# Substitutions in a minibinder against a DUF2019 domain-containing protein

The target is a DUF2019 domain-containing protein from Micromonosporaceae.

Target sequence: MPADDSRPRLPRRGPAPPVDRMDNAELARLVEAEHPYRGKALFELSDRIAADDDAATKVAMLSRLTSLRTARLFDRVSLAWSAIIALLAAETPHSRSSAYEAFYALGEAEQRDMLDYLEVTAIEDAHPRIG

Starting binder sequence: MEEEEELIKDVVNMLKGLDIIIGGNKGNKARKKRRIKKMEKILEKDKKKAKKVLAKAMSAYLGIPEEEIEKYSEEMWNKIFKKAKEALKELK

Co-folded model of the target and the binder:
Amino acid sequence: MPADDSRPRLPRRGPAPPVDRMDNAELARLVEAEHPYRGKALFELSDRIAADDDAATKVAMLSRLTSLRTARLFDRVSLAWSAIIALLAAETPHSRSSAYEAFYALGEAEQRDMLDYLEVTAIEDAHPRIG
Amino acid sequence: MEEEEELIKDVVNMLKGLDIIIGGNKGNKARKKRRIKKMEKILEKDKKKAKKVLAKAMSAYLGIPEEEIEKYSEEMWNKIFKKAKEALKELK
Repeated sequence: MPADDSRPRLPRRGPAPPVDRMDNAELARLVEAEHPYRGKALFELSDRIAADDDAATKVAMLSRLTSLRTARLFDRVSLAWSAIIALLAAETPHSRSSAYEAFYALGEAEQRDMLDYLEVTAIEDAHPRIG
Repeated sequence: MEEEEELIKDVVNMLKGLDIIIGGNKGNKARKKRRIKKMEKILEKDKKKAKKVLAKAMSAYLGIPEEEIEKYSEEMWNKIFKKAKEALKELK
């Protein structure tokens, strides 16, 4: 009889999924399922935004998930905000429109809080600038 | 160990992914540098707070419970702190 003193025996994370080899739909399912690696999967999708409008569409859709809105990454920035910021940072028409739709899906108080974090008065001014 | 190395790689990749998120937009490189310097001061002067900040980010990124991350050995935390300091220098 094993005397298991390791308490609590937490669900470990198992081997990391090979996110760089997963397609967009597989990554989105990881995020929707609240997989332990949902943040890593979301970051991988976000890296694809500039070259892949489907990734941008999925990132914007995922930003609406309550689980991402409540998962704090640091300070007041949630995984949902990180997704919107990544959409704003890509310089494609599709990622820009997707970012605006995702931003306006936030409640009005959250919109103001995010604009304060980004230090802009309108979301259309929140794109990265080179100088 | 290899598990330890994979965790450190994940922490480094997480920190690299934070680049555009930390700075905010307004084209304000000075804001980004100030936020990075604030994080550097925490890493240097307040290790308990640094652990809480890093554990929260790691938990969001990797799905590991914060309390489990906070219980890592001092050796592991020293490695994490070293990589975090290196990453913050690269982001400036």

All structures and outcomes here are computational predictions, not measurements.

## Round 1: K26P/K56Q

The predicted status of K26P/K56Q is improved affinity over the starting binder. In the loop after binder helix 1, K26 has no steady partner, whereas P26 rests against target A89 and P128. In helix 3, Q56 keeps the contact that K56 makes with target R72.

Proline may suit this small nonpolar patch, and glutamine removes a positive charge beside an arginine, but their contributions cannot be separated. Both substitutions enter the working design.

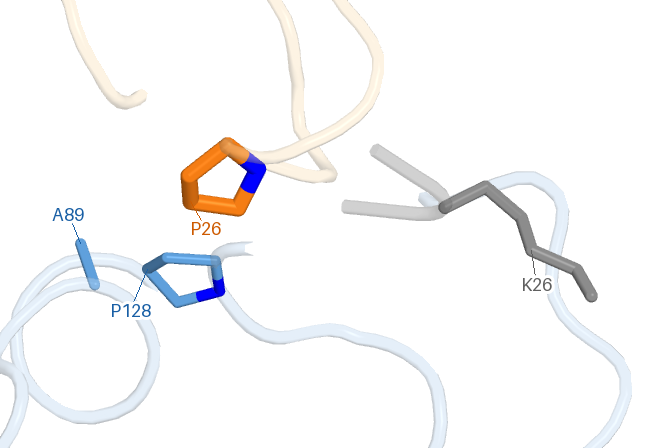
K26P beside target A89 and P128, with the old binder laid onto the new pose, the old side chain gray, the new one orange and target residues blue. These views use one predicted model apiece and draw its polar contacts as dashes; the discussion ignores those that don't recur across predictions.

## Round 2: E6D/G17A

E6D/G17A is annotated as affinity-reducing in the prediction. Both positions lie in binder helix 1, where residue 6 has no lasting target contact in either form. Binder G17 only grazes target F43, while A17 sets a methyl group against it, and binder P26 gains target H127.

The added contacts do not explain the decline, though the helix may have little room beside the aromatic ring. Neither substitution is kept.

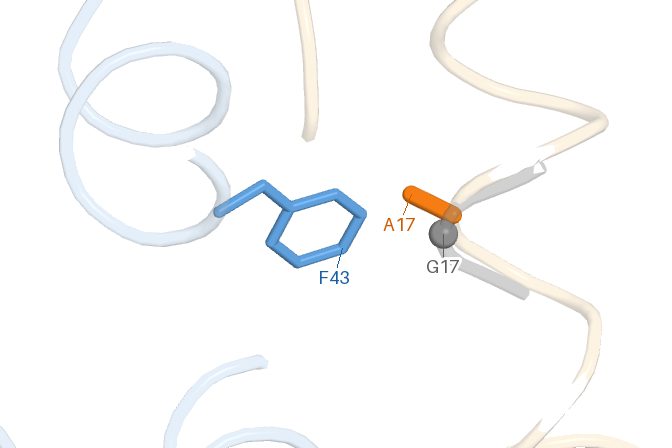
G17A beside target F43.

## Round 3: L18E/A60L

For mutant L18E/A60L, modelled binding is greatly diminished. L18 in binder helix 1 lies against target F43, L73 and F74; E18 keeps only F43 and comes close to the like charge of target D47. In helix 3, L60 retains target L73 and L79, adding A71 and a backbone hydrogen bond with G39.

The pose shifts, and binder I21 and I22 lose their backbone hydrogen bonds to target Y117. A carboxylate in a hydrophobic patch is a plausible cause, as is extra bulk at position 60. The working design stands.

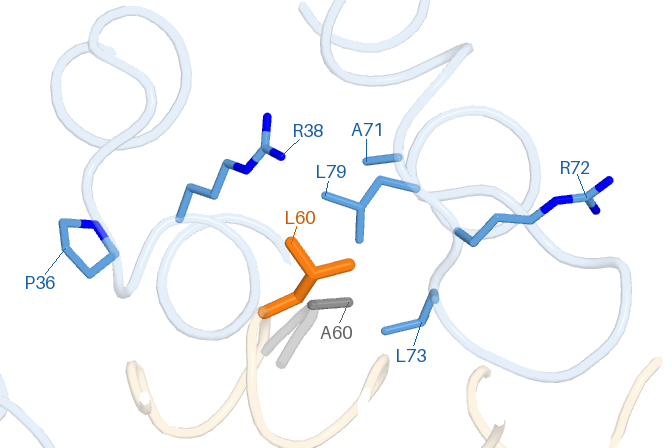
A60L among target P36, R38, A71, R72, L73 and L79.

## Round 4: G17V/I64W

Where G17V/I64W is made, predicted affinity falls steeply. Binder V17 presses on target F43, which glycine scarcely reaches. In the loop after helix 3, W64 keeps isoleucine's contact with target R13 and trades target P11 for L10.

Both side chains tried at position 17 accompany a loss, consistent with a need for glycine's small size, although the bulky tryptophan may also contribute. The pair is dropped.

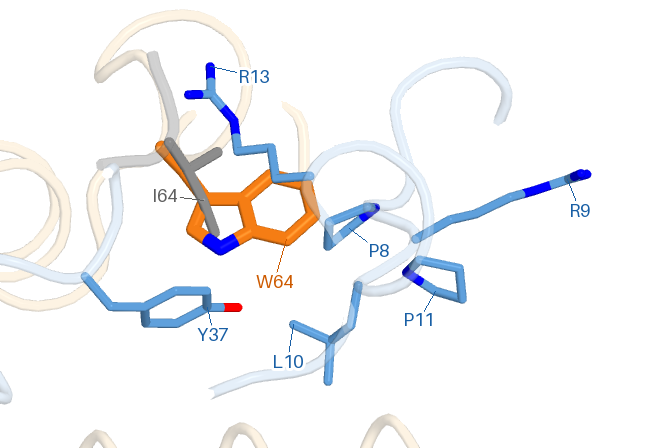
I64W with target P8, R9, L10, P11, R13 and Y37.

## Round 5: P26A/R31Y

Once P26A/R31Y is in the sequence, affinity is expected to be about unchanged. Binder A26 gives up target A89 but stays against P128 and forms a backbone hydrogen bond with it. In helix 2, Y31 loses arginine's salt bridge to target E119, lies against L118 and E119, and hydrogen-bonds to the backbone of Y117 instead of L118.

New bonds from binder N25 and G27 to the target H127 backbone may offset the losses. The working design keeps P26 and R31.

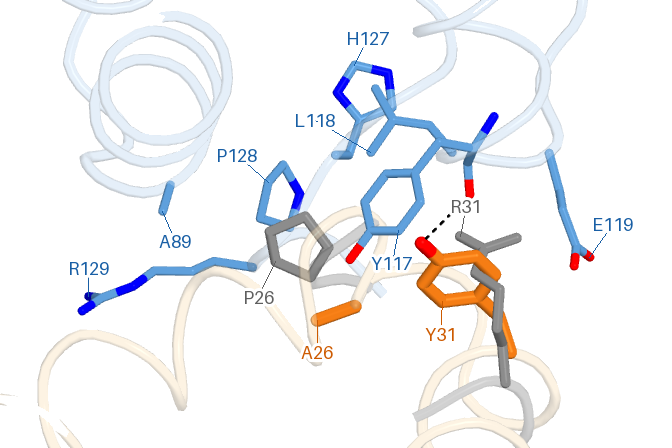
P26A/R31Y with target A89, Y117, L118, E119, H127 and P128.

## Round 6: R31L/R35Y

The model estimates that R31L/R35Y diminishes binding. Both arginines in binder helix 2 form salt bridges with target E119. L31 still touches E119 and Y35 still touches target Y117, but the salt bridges and hydrogen bonds of both positions disappear.

Binder I21 and I22 also lose their backbone bonds to Y117, suggesting that packing alone cannot replace this polar network. Neither substitution carries forward.

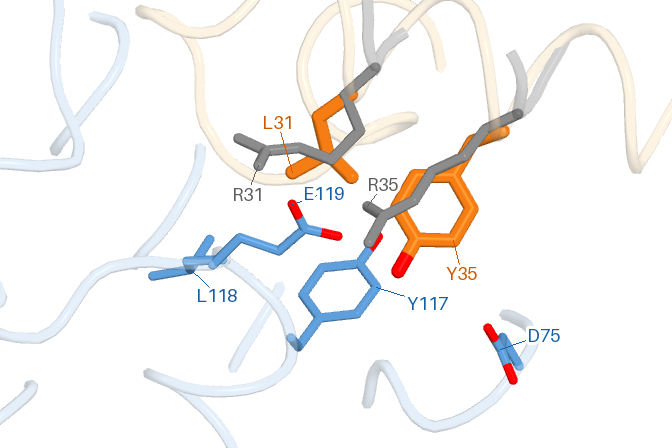
R31L/R35Y with target D75, Y117, L118 and E119.

## Round 7: E4L/D10Q

The computed status of E4L/D10Q is sharply diminished affinity. In binder helix 1, residue 4 touches target L10 before and after. Binder D10 forms a salt bridge with target K40, whereas neutral Q10 lies against target Y37.

Binder A57 also loses its backbone bond with target L73. The charge pair may help seat the binder, though D10Q is not tested alone. The working design is unchanged.

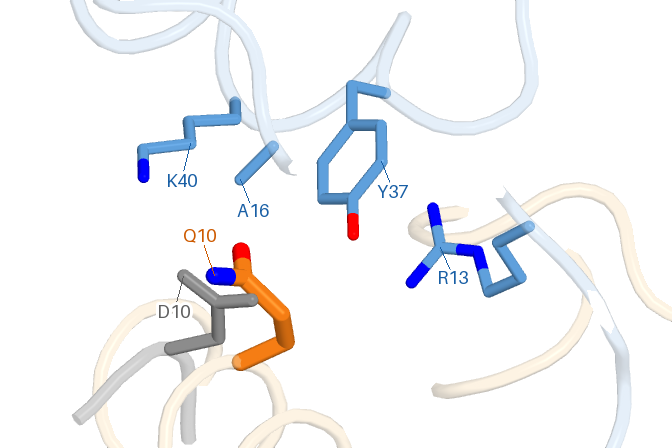
D10Q with target R13, A16, Y37 and K40.

## Round 8: G27L/R35I

The prediction marks G27L/R35I as roughly affinity-neutral. In the binder loop, G27 only brushes the target, while L27 settles against target P128 and R129. Binder I35 loses all of arginine's contacts with target Y117 and E119.

Binder R31 gains a hydrogen bond to the Y117 backbone, so it and the new loop packing may cover for the missing arginine. The pair is not adopted.

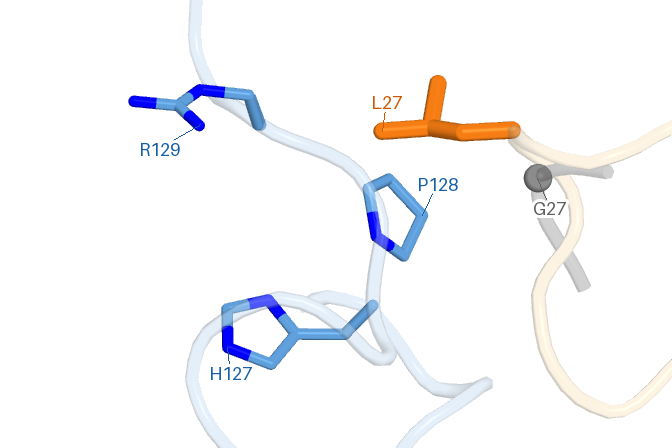
G27L beside target H127, P128 and R129.

## Round 9: R31I/A57T

For mutant R31I/A57T, predicted binding is enhanced. Binder I31 stays against target E119 without arginine's salt bridge or its bond to the target L118 backbone, while binder R35 still pairs with E119. In helix 3, T57 keeps alanine's packing and backbone bond with target L73 and adds a hydrogen bond from its hydroxyl to that residue's backbone.

Binder I21 gains target L73, and binder P26 gains target A126 and H127. The extra bond and broader packing may explain the gain, but neither substitution is isolated. Both join the working design.

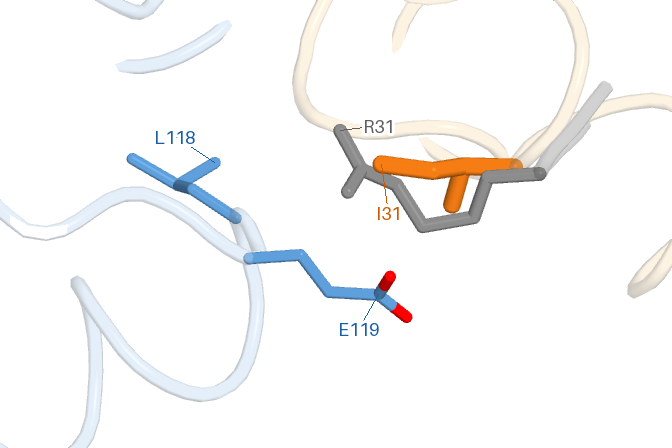
R31I beside target L118 and E119.

## Round 10: N25L/V53Q

With N25L/V53Q, computed affinity slips. Binder loop residue N25 touches target L118 and A126 and hydrogen-bonds to the L118 backbone. L25 touches target A126 and H127, but its side chain cannot make that bond, and binder P26 loses those two partners.

Binder V53 skims target F74, while Q53 has no steady contact. The amide at position 25 may help place the loop. Both substitutions are set aside.

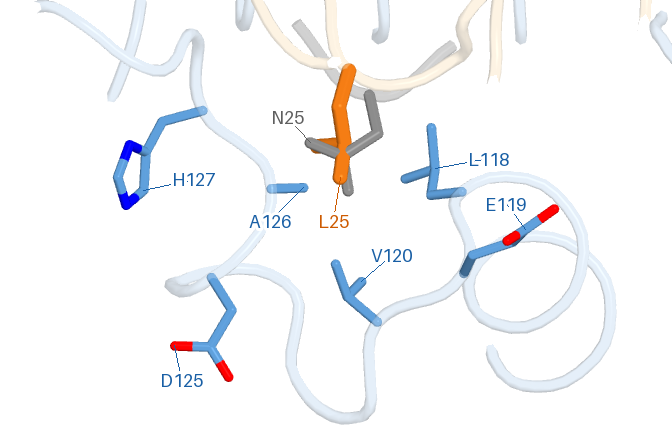
N25L among target L118, E119, V120, D125, A126 and H127.

## Round 11: I21V/K85E

Once I21V/K85E is present, predicted affinity stays about level. In binder helix 1, the shorter V21 loses target F43 and L73 but keeps F74, S82 and the backbone bond to Y117. Binder residue 85, in helix 5, has no steady target contact with either charge.

Valine apparently preserves enough of isoleucine's branched, nonpolar packing. The working design retains I21 and K85.

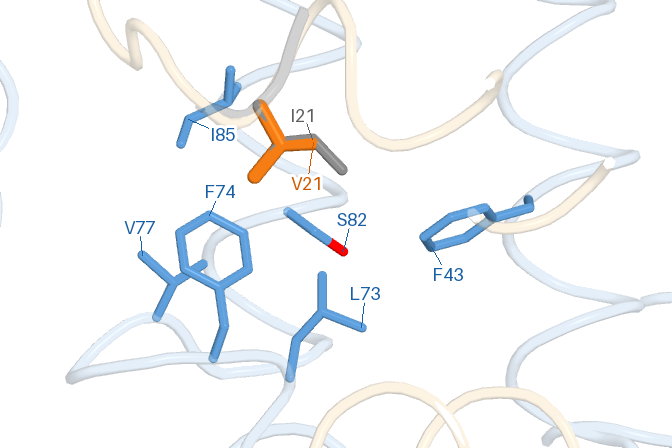
I21V among target F43, L73, F74, V77, S82 and I85.

## Round 12: T57Q/E75A

The model estimates that T57Q/E75A weakens binding. Binder Q57 lies against target L73 and F74 but loses threonine's backbone and side-chain hydrogen bonds to L73. Binder I20 also leaves target A86 and A89.

Position 75 in binder helix 5 makes no stable contact either way, so a poor fit of the longer glutamine is the likelier cause. The pair is discarded.

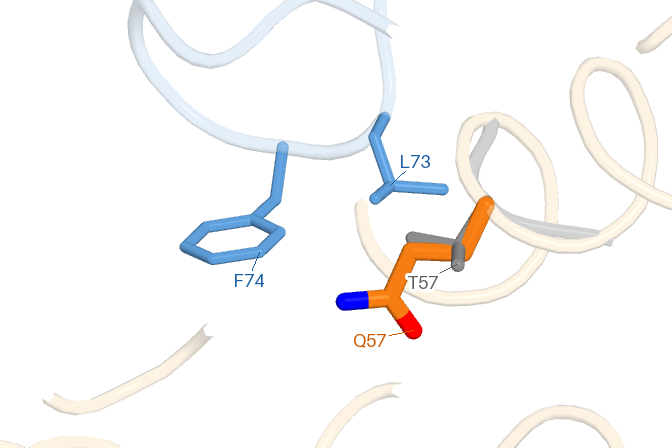
T57Q beside target L73 and F74.

## Round 13: P26K/Q56K

The predicted status of P26K/Q56K is affinity roughly retained. Binder K26 keeps target A89 and P128, loses A126 and H127, and adds a bond to the A89 backbone and a salt bridge with target E91. Binder K56 stays on target R72 but lacks glutamine's bond to the target D75 backbone.

This reverses round 1 at no clear cost, suggesting that the earlier benefit depends on the surrounding sequence and on whether lysine finds partners. P26 and Q56 remain in the working design.

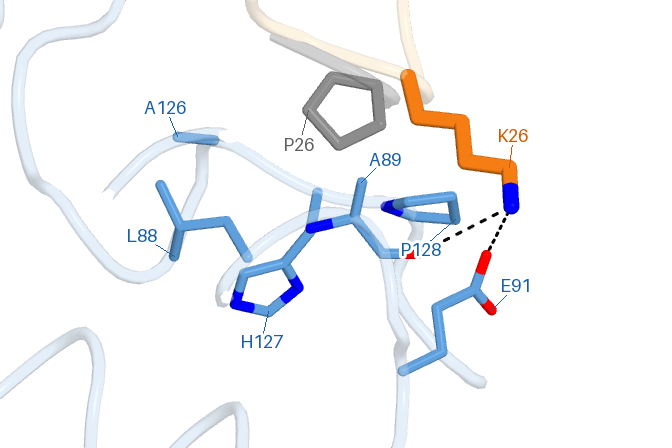
P26K with target L88, A89, E91, A126, H127 and P128.

## Round 14: N25M/P26K

N25M/P26K is computed to be affinity-reducing. Binder M25, like leucine before it, touches target A126 and H127 and forfeits the bond to the target L118 backbone. This time binder K26 loses proline's packing and hardly reaches target P128.

Both nonpolar replacements of N25 accompany a decline, supporting a role for its amide, although neither is tested alone. The working design stands.

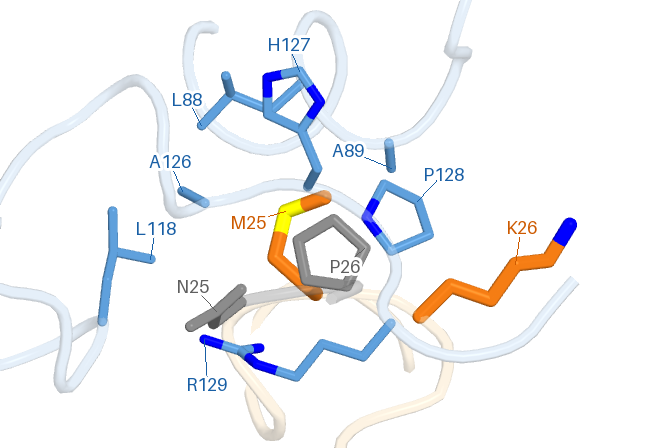
N25M/P26K with target L88, A89, L118, A126, H127 and P128.

## Round 15: I22Y/A60Y

For mutant I22Y/A60Y, modelled binding is much weaker. In binder helix 1, Y22 meets target F74, but the backbone bond to target Y117 is lost. Binder A60 touches only target L73, while Y60 also reaches R38, A71, R72 and L79 and forms a backbone bond with G39.

Binder I20 loses target A86, and binder P26 moves from target A126 and H127 to I85 and L88. The large rings may gain local contact at the expense of overall fit. Neither is kept.

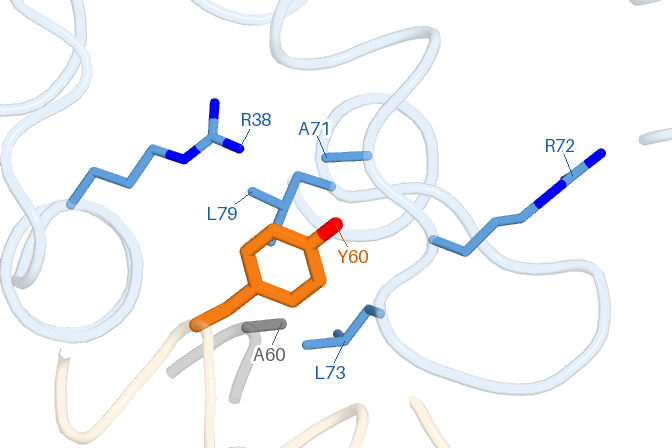
A60Y among target R38, A71, R72, L73 and L79.

## Round 16: I22E/R35Q

Where I22E/R35Q is made, predicted affinity drops sharply. Binder E22 loses the backbone bond to target Y117 and only grazes target F74. Binder Q35 makes glancing contact with Y117, without arginine's hydrogen bonds or its salt bridge to target E119.

Binder I21 loses its bond to Y117 too, and binder I20 leaves target A86 and A89. A weakened polar network and a charge near hydrophobic surface may both contribute. The pair is dropped.

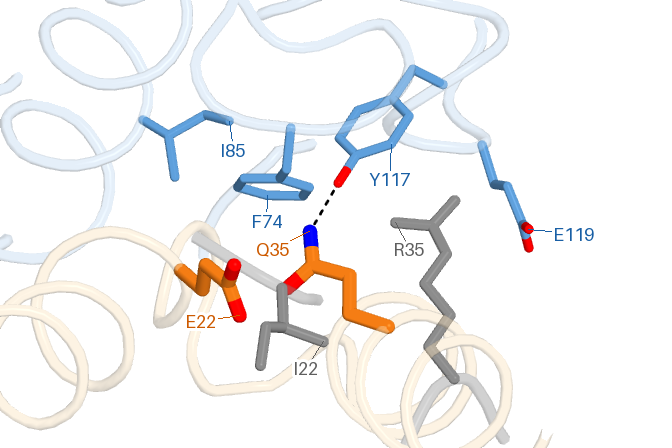
I22E/R35Q with target F74, I85, Y117 and E119.

## Round 17: P26K/T57N

Once P26K/T57N is in the sequence, affinity is expected to be lower. Of proline's partners, binder K26 keeps only target H127, adding a backbone bond with it. Binder N57 still hydrogen-bonds to target L73 through its side chain but loses the packing and backbone-to-backbone bond.

Binder L18 and I21 both leave target F43, hinting that a hydrogen-bond donor at position 57 also needs the right shape. The working design is unchanged.

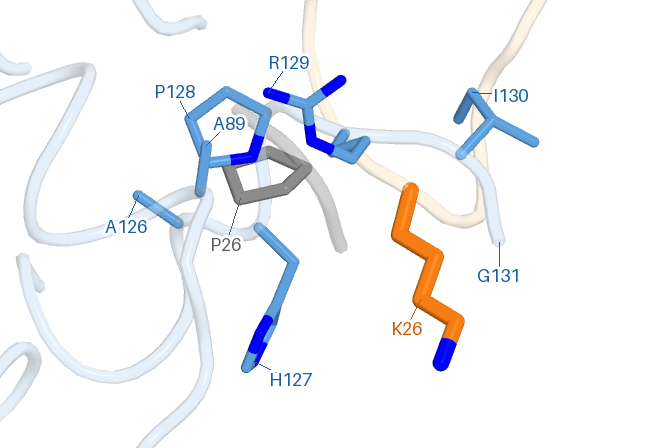
P26K with target A89 and A126 through G131.

## Round 18: D10A/G24W

The model estimates that D10A/G24W greatly diminishes binding. Binder A10 loses the salt bridge to target K40. Binder G24 lightly brushes target I85, Y117 and L118, whereas W24 spreads across I85, L88, A89, L118 and A126 through P128. Neighbouring binder N25 loses its packing on L118 and A126.

The lost charge pair echoes round 7, and tryptophan may also crowd the loop. Neither substitution carries forward.

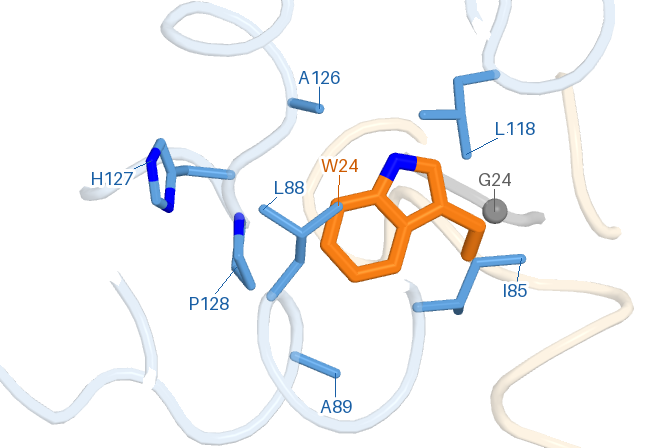
G24W among target I85, L88, A89, L118, A126, H127 and P128.

## The final design

The best design carries K26P/R31I/K56Q/A57T from rounds 1 and 9. It is predicted to bind far better than the start, with a confidently modelled interface.

Final sequence: MEEEEELIKDVVNMLKGLDIIIGGNPGNKAIKKRRIKKMEKILEKDKKKAKKVLAQTMSAYLGIPEEEIEKYSEEMWNKIFKKAKEALKELK

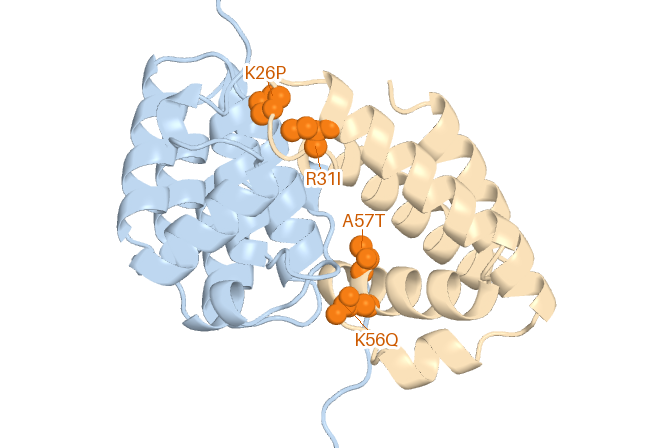
The final complex, with the target pale blue, the binder pale orange and side chains that differ from the start as orange spheres.

## What this target wants from a binder

The predictions favor hydrophobic side chains on target F43, L73 and F74, supplied by binder L18, I21 and Y61, with valine tolerated at 21. Binder I20 covers target A86 and A89.

Around this patch, they favor specific polar contacts: binder D10 with target K40, binder N25 with the target L118 backbone, and binder T57 with the target L73 backbone. Target Y117 bonds to binder R35 and the backbones of I21 and I22, while target E119 pairs with binder R34 and R35. Binder positions 26, 31 and 56 accept several side chains, depending on context.

Because substitutions come in pairs, single-position preferences remain inferences. The predictions disfavor neutralizing binder D10, making N25 nonpolar, replacing T57 with an amide, placing acids at 18 or 22, and leaving neither 31 nor 35 as arginine. They also favor keeping binder G17, G24 and A60 small, since variants with larger residues there gain local contacts yet have weaker predicted binding.